The target is UPF0473 protein EROP_13370 from Bacillota, with the sequence: MLDSNSLYVKDENGEEVKMTILFTFDAPEGAQYVVFQKAGSEDGEIYASRYNDEGELIPIGSDEEWDMVEEVINTFIEDEENAED

The starting binder is a nanobody, numbered sequentially along its chain: DVQLVESGGGLVQAGGSLRLSCAASGFTFSRYTMYWGRQAPGKGREWVSGINGSGSMTAYASSVKGRFTISRDNAKNTLYLQMNNLKPEDTALYYCARVRFKKRGRRFWLSYHWGQGTQVTVSS

The two are predicted to dock like this:
């Protein structure tokens, strides 16, 4: 379980980049996921990853896993542009 | 024109409580995820809490979890932050934000419209 509001990832140059955790959730089978963005909370891309009990990030590996994660993100982060016609 | 107006800030002693409000207009409030953020003197803006459009999902920064509660009243177009057991470290200008969401394939982007802020000062 992640136990802070931040996590650090390494960029392509090996430098640590601070990320802000937006939320976490558990899948029915027990896998754990974290949704995050670059610290500073300005406009920008957000990311998702699976994580283990030690807080290590594990890449999402399948289309089915991604589809589930995307559905959770869409449910939590709503705006008018996502409404049906 | 989107408007977000925060209120409810003030001076409070450590251990005290405040309830912040954010009055929203110019958009369909119930269809948007809303955030609270804060900015302490000399620091960048820090995310504090978020709540989805229906209010069914909430999230908190670890530094405030258990002490702060985000809520919304969609009938009144108002977002709230109940802050309990306040600490001097909570001193900051508190902002609400409307969150917009863009998706292209499996890449997601957020953009924010921030309010003007309301000052919270916690004395020791």
């Amino acid at each position: 379980m992640l136990d802070s509001n931040s996590l650090y990832v390494k960029d392509e140059n090996g430098e640590e980049v601070k990320m802000t955790i937006l939320f976490t959730f558990d899948a029915p089978e027990g896998a754990q996921y974290v949704v995050f963005q670059k610290a500073g909370s300005e406009d920008g891309e957000i990311y998702a990853s699976r994580y283990n009990d030690e807080g290590e990030l594990i890449p999402i590996g399948s289309d089915e896993e991604w589809d589930m994660v995307e559905e959770v993100i869409n449910t939590f982060i709503e705006d008018e542009e996502n409404a049906e016609d | 024109d989107v408007q977000l107006v925060e209120s409810g800030g003030g001076l409070v002693q450590a251990g005290g409580s405040l309830r912040l409000s954010c009055a929203a207009s110019g958009f369909t409030f119930s269809r948007y995820t809303m955030y609270w953020g804060r900015q302490a003197p000399g620091k960048g803006r820090e995310w504090v809490s978020g709540i989805n459009g229906s209010g069914s999902m909430t999230a908190y920064a670890s530094s405030v979890k258990g002490r702060f509660t985000i809520s919304r009243d969609n009938a009144k177009n108002t977002l709230y932050l109940q802050m309990n057991n306040l600490k001097p470290e909570d001193t900051a200008l508190y902002y609400c934000a409307r969150v917009r969401f863009k998706k292209r394939g499996r890449r997601f982007w957020l953009s924010y419209h921030w309010g003007q802020g309301t000052q919270v000062t916690v004395s020791s």

All structures and binding effects here are computed predictions, and none comes from an experiment.

What happens when the binder takes Arg31Lys in CDR1 and Phe108Ile in CDR3? The pair is predicted to weaken binding, so the starting sequence remains the working design. Arg31 originally rests against the target's Glu80, while Phe108 pairs its backbone with target Ile46 and lies against target Ile46, Glu70 and Ile73. The variant cannot be placed reliably on the target, so neither mutation can be singled out.

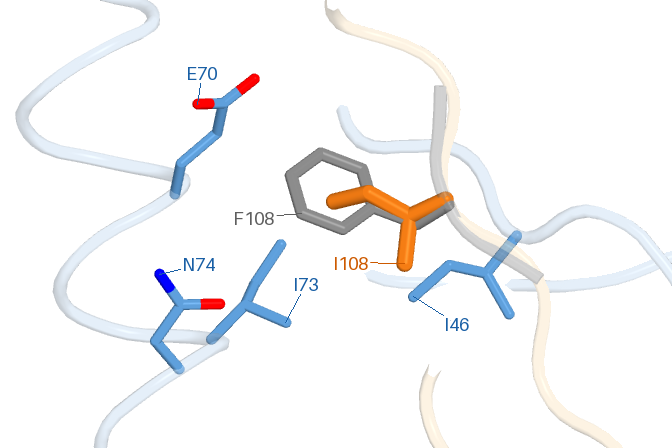
Phe108Ile is shown with the old side chain in gray, the new one in orange, and target Ile46, Glu70, Ile73 and Asn74 in blue. Dashes in these pictures mark polar contacts in a single prediction; the text follows the consensus of the predictions, so the two can differ.

How does the binder fare with Thr33Lys in CDR1 and Gly50Trp in CDR2? This variant is predicted to bind worse and is dropped. Thr33 hydrogen-bonds to the backbone of target Phe76 and Glu78, and Gly50 only grazes that phenylalanine. Two much larger side chains may crowd this region, though there is no dependable model of the new complex to show it.

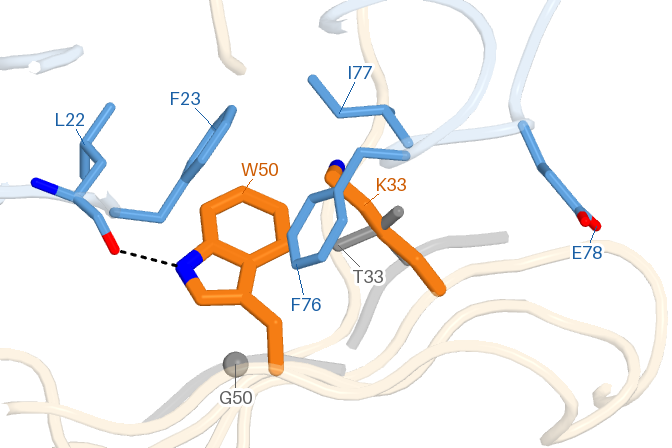
Thr33Lys and Gly50Trp appear with target Leu22, Phe23, Phe76, Ile77 and Glu78.

What does Gly50Ile do on its own? It is predicted to strengthen binding greatly and enters the working design. Where glycine has no side chain to offer, isoleucine reaches the target's Phe23 and Phe76, probably filling a hydrophobic gap between a strand and a helix. Binder Tyr35 also gains a hydrogen bond to the backbone of target Leu22, and framework Trp47 meets target Phe23, although a few contacts elsewhere lapse.

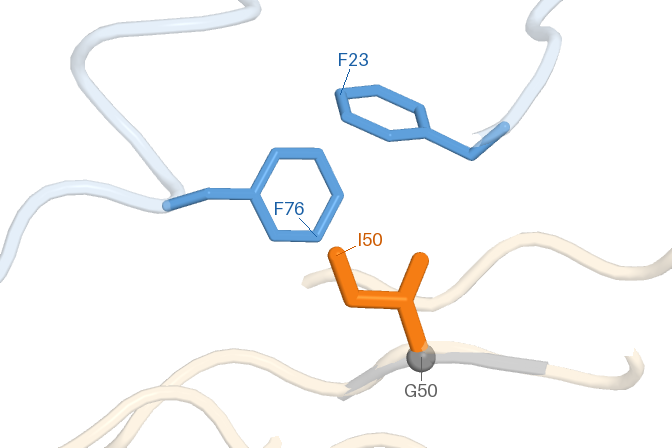
Gly50Ile is drawn beside target Phe23 and Phe76, with the old binder laid onto the new pose.

What follows from Phe108Leu and Tyr112Trp, both in CDR3? The calculation favors the pair, and both are carried forward. Leu108 keeps the backbone bond to target Ile46 and the packing against target Ile46 and Ile73, while giving up target Glu70 and Ile77. Trp112 retains contact with the target's Leu22, adds its Glu42 and forms a backbone hydrogen bond to its Asp43. These additions may outweigh the losses, which include salt bridges from binder Arg106, but the two mutations are not tested apart.

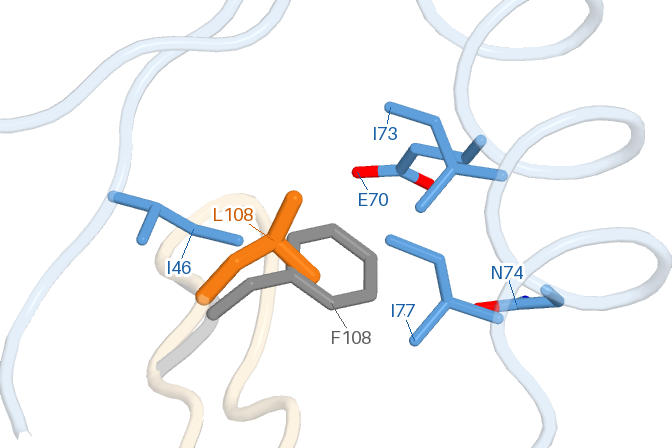
Phe108Leu is shown among target Ile46, Glu70, Ile73, Asn74 and Ile77.

How do Phe101Val and Arg106Tyr in CDR3 affect the design? They are computed to be strongly unfavorable and are discarded. Val101 still touches target Ile77, as the phenylalanine does. Arg106, however, has a salt bridge to target Asp63 and leans on target Trp66, whereas tyrosine merely brushes target Glu70. Removing a positive charge beside this acidic helix is a plausible cost, though the smaller residue at 101 may contribute.

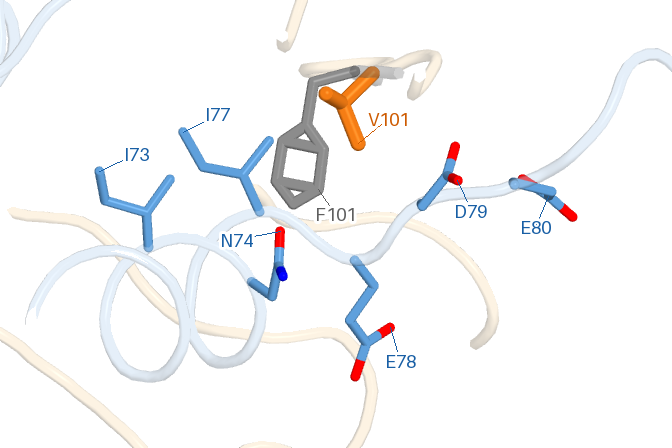
Phe101Val appears with target Ile73, Asn74 and Ile77 through Glu80.

What is the effect of Thr33Pro in CDR1 with Arg98Tyr in CDR3? Binding is predicted to weaken sharply, and the working design stands. Pro33 touches target Ile77 but loses threonine's hydrogen bond to the backbone of target Phe76, as might be expected of a residue with no donor. Neither residue at binder position 98 has a lasting target contact, so any effect there is presumably indirect.

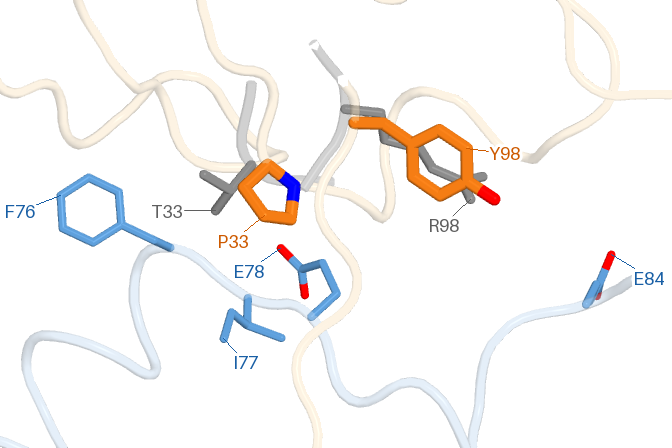
Thr33Pro and Arg98Tyr are drawn with target Phe76, Ile77, Glu78 and Glu84.

What if Arg31Lys is paired with Phe101Leu? Predicted binding is about the same, and neither is kept. Binder residue 31 stays at the fringe of the interface. Leu101 extends its packing from target Ile77 to target Ile73 and Asn74, and its backbone bonds to that of target Glu78 and Glu80. The contacts do not explain why these additions bring no net gain.

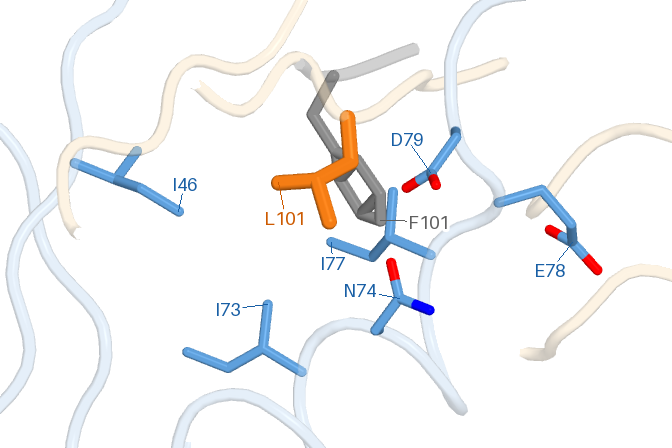
Phe101Leu is shown near target Ile46, Ile73, Asn74, Ile77, Glu78 and Asp79.

How does the design respond to Tyr32Asn and Tyr35Leu in CDR1? The variant is heavily disfavored by the calculation and is set aside. In the working design, Tyr32 hydrogen-bonds to the backbone of target Glu84, and Tyr35 both touches target Leu22 and bonds to its backbone. Asparagine has less reach and leucine lacks a hydroxyl, so both bonds could be lost, but the variant's placement is too uncertain to tell.

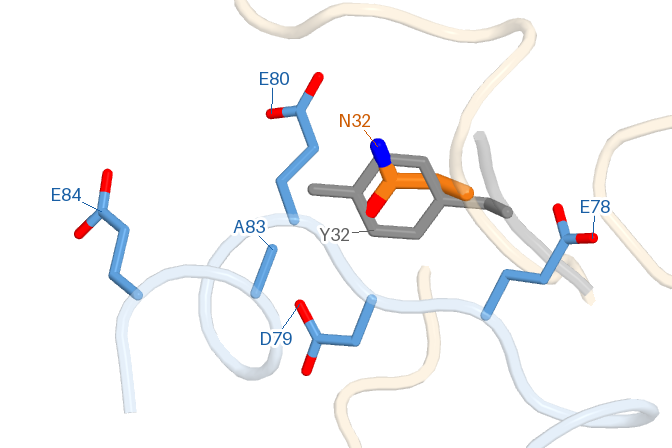
Tyr32Asn appears with target Glu78, Asp79, Glu80, Ala83 and Glu84.

What comes of Gly53Ser in CDR2? The calculation shows little difference, so glycine stays. It makes only glancing contact with target Glu78, and serine finds no steady partner, which suggests that a hydroxyl has little to do here.

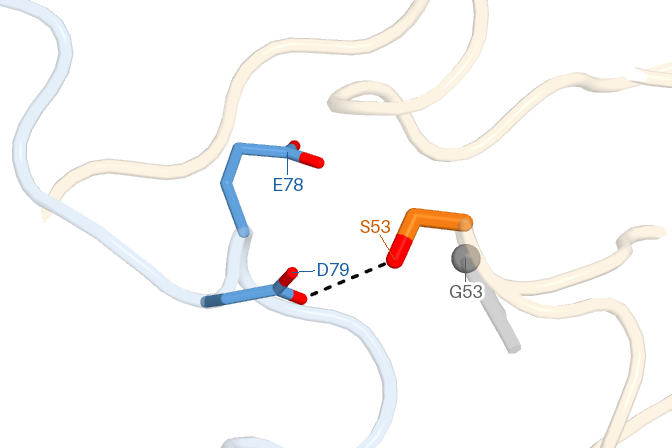
Gly53Ser is drawn beside target Glu78 and Asp79.

How do Phe101Leu and Trp109Phe perform together in CDR3? This variant is predicted to bind better and becomes the working design. Leu101 again lies against target Ile73, Asn74 and Ile77, with backbone bonds to target Glu78 and Glu80, while binder Thr33, Ile50 and Val99 close around that same Ile77. Phe109 keeps tryptophan's contacts with target Gly44 and Glu45 and adds target Asp43. Since Phe101Leu makes little difference alongside Arg31Lys, the smaller ring at 109 may fit this target loop better, or the two mutations may cooperate.

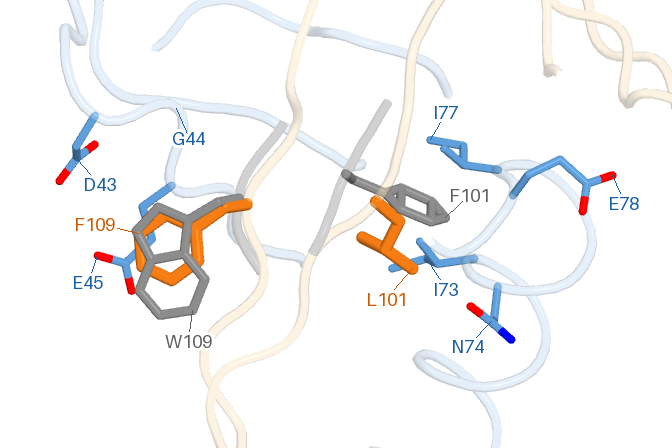
Phe101Leu and Trp109Phe are shown with target Asp43 through Glu45, Ile73, Asn74, Ile77 and Glu78.

What about Lys102Arg and Arg107Lys, also in CDR3? They are computed to be roughly neutral and are not adopted. Either residue at 102 scarcely reaches target Glu80. Lys107 stays against target Glu45 without arginine's salt bridge, which hints that this bridge contributes little.

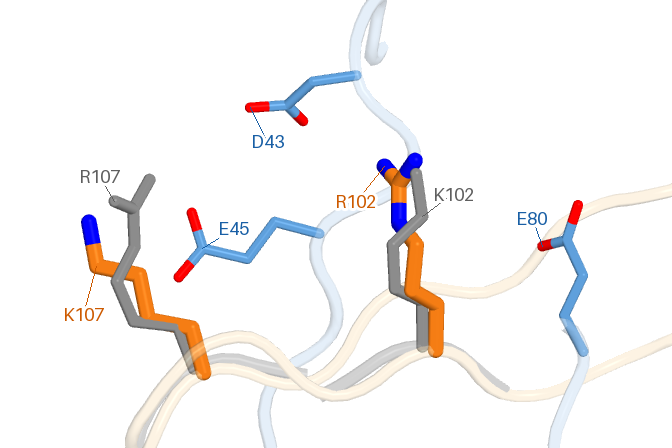
Arg107Lys and Lys102Arg appear with target Asp43, Glu45 and Glu80.

What does Arg31Lys do alone? It leaves predicted binding essentially unchanged, and arginine is retained. Arg31 skims the target's Glu78 and its residues Asn82 through Glu84, while lysine skims only the first of these. In hindsight, this points toward Phe108Ile as the liability in the first variant, perhaps because isoleucine branches closer to the backbone than leucine or phenylalanine, although the surrounding design has since changed.

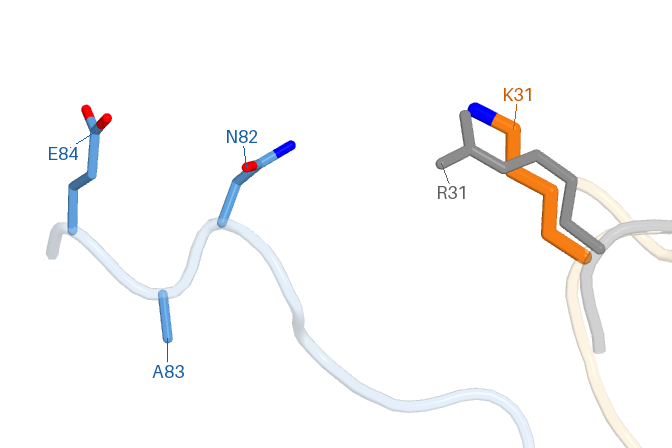
Arg31Lys is drawn near target Asn82, Ala83 and Glu84.

And how does Arg31Lys behave alongside Lys102Arg? The prediction is level with the working design, which is kept. Faint contacts become a salt bridge from Lys31 to target Asp85 and packing of Arg102 against target Glu80. The end of the target chain may be too mobile or exposed for these to count for much.

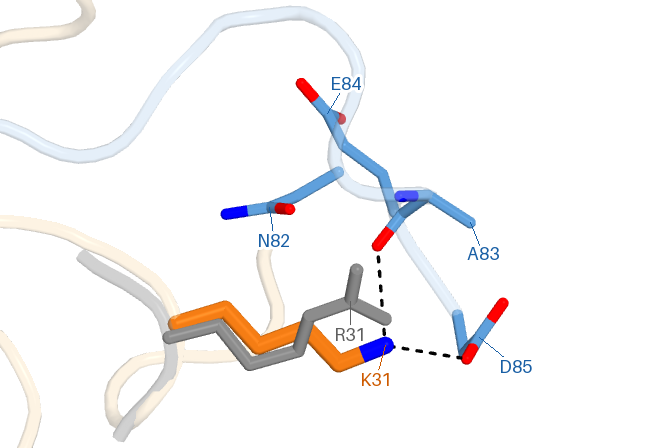
Arg31Lys is shown with target Asn82 through Asp85.

What results from Asn52Ser and Met57Thr in CDR2? The calculation has no clear preference, so the pair is left out. Ser52 still meets target Phe76, and Thr57 still covers target Thr75 and Phe76. Smaller side chains apparently serve about as well on this part of the helix.

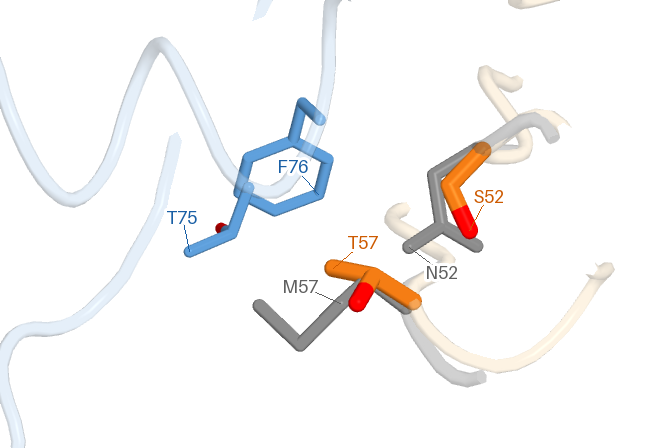
Met57Thr and Asn52Ser appear beside target Thr75 and Phe76.

How does Thr28Tyr in CDR1 compare? It is predicted to bind about equally well and is not taken up. Tyrosine turns a marginal contact with target Glu84 into packing, and binder Arg100 gains a salt bridge to target Asp85, while binder Trp47 loses target Ile21. Added contact with the acidic tail again seems to yield little.

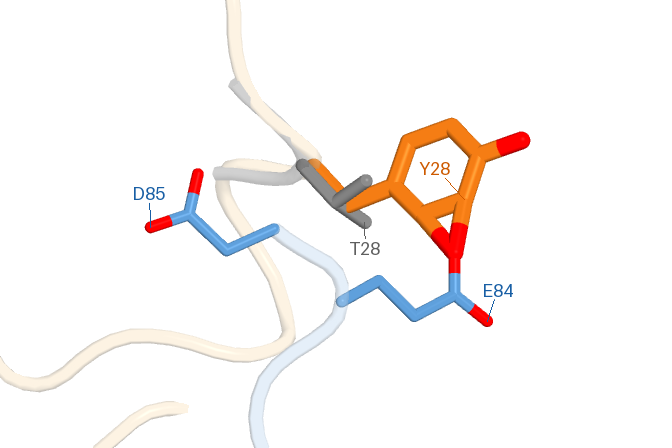
Thr28Tyr is drawn with target Glu84 and Asp85.

What happens with Phe27Trp in CDR1? Computed binding hardly moves, and phenylalanine remains. Neither ring engages the target consistently, which probably explains the indifference.

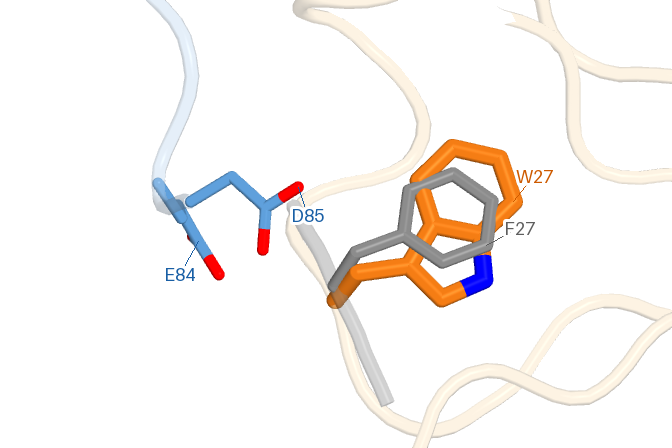
Phe27Trp is shown with target Glu84 and Asp85.

What is the outcome of Thr28Ser? It is neither favored nor disfavored by the calculation, and threonine stays. A fleeting contact with target Glu84 gives way to an equally slight one with target Asp85, so side-chain size seems to matter little here.

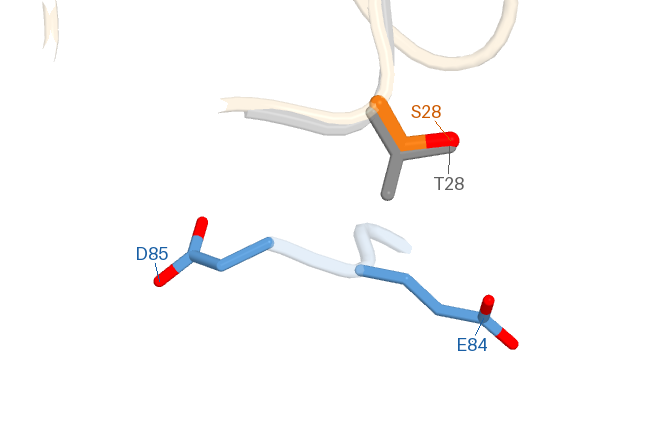
Thr28Ser appears with target Glu84 and Asp85.

The best design overall carries Gly50Ile, Phe101Leu, Phe108Leu, Trp109Phe and Tyr112Trp. It is predicted to bind far better than the starting nanobody, with moderate confidence in the modelled interface. Its sequence is: DVQLVESGGGLVQAGGSLRLSCAASGFTFSRYTMYWGRQAPGKGREWVSIINGSGSMTAYASSVKGRFTISRDNAKNTLYLQMNNLKPEDTALYYCARVRLKKRGRRLFLSWHWGQGTQVTVSS

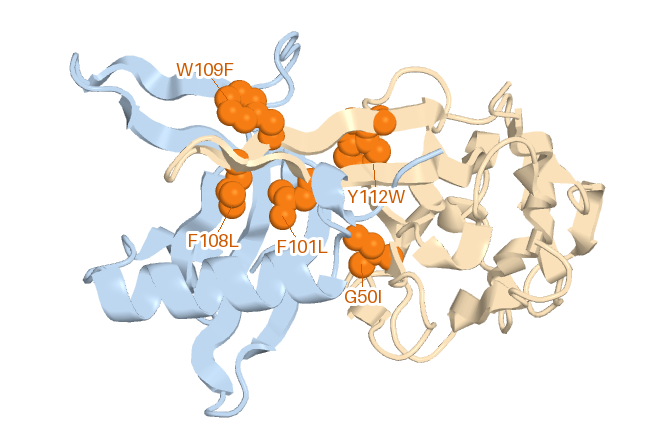
The whole final complex shows the target in pale blue and the binder in pale orange, with side chains that differ from the start as orange spheres.

Against this target, the predictions favor hydrophobic coverage of its Leu22, Phe23, Phe76 and Ile77. The clearest evidence is for a medium-sized aliphatic side chain, isoleucine, at binder position 50. Around it, binder Trp47 adds aromatic packing, and Thr33 and Tyr35 supply hydrogen bonds to the target backbone.

In CDR3, the favored design has leucines at 101, 108 and 110 that combine nonpolar packing with backbone pairing, while Lys103 and Arg106 offer positive charge to the target's acidic helix. Binder Phe109 and Trp112 are favored only as members of pairs, and Trp112 has no steady target contact in the final model.

The calculations argue against variants containing lysine or proline at binder position 33, tryptophan at 50, isoleucine at 108, Val101 with Tyr106, or Asn32 with Leu35, although all of these warnings come from double mutations. Changes at binder positions 27, 28, 31, 52, 53, 57, 102 and 107, including those that add contacts with the target's acidic tail, bring little predicted benefit.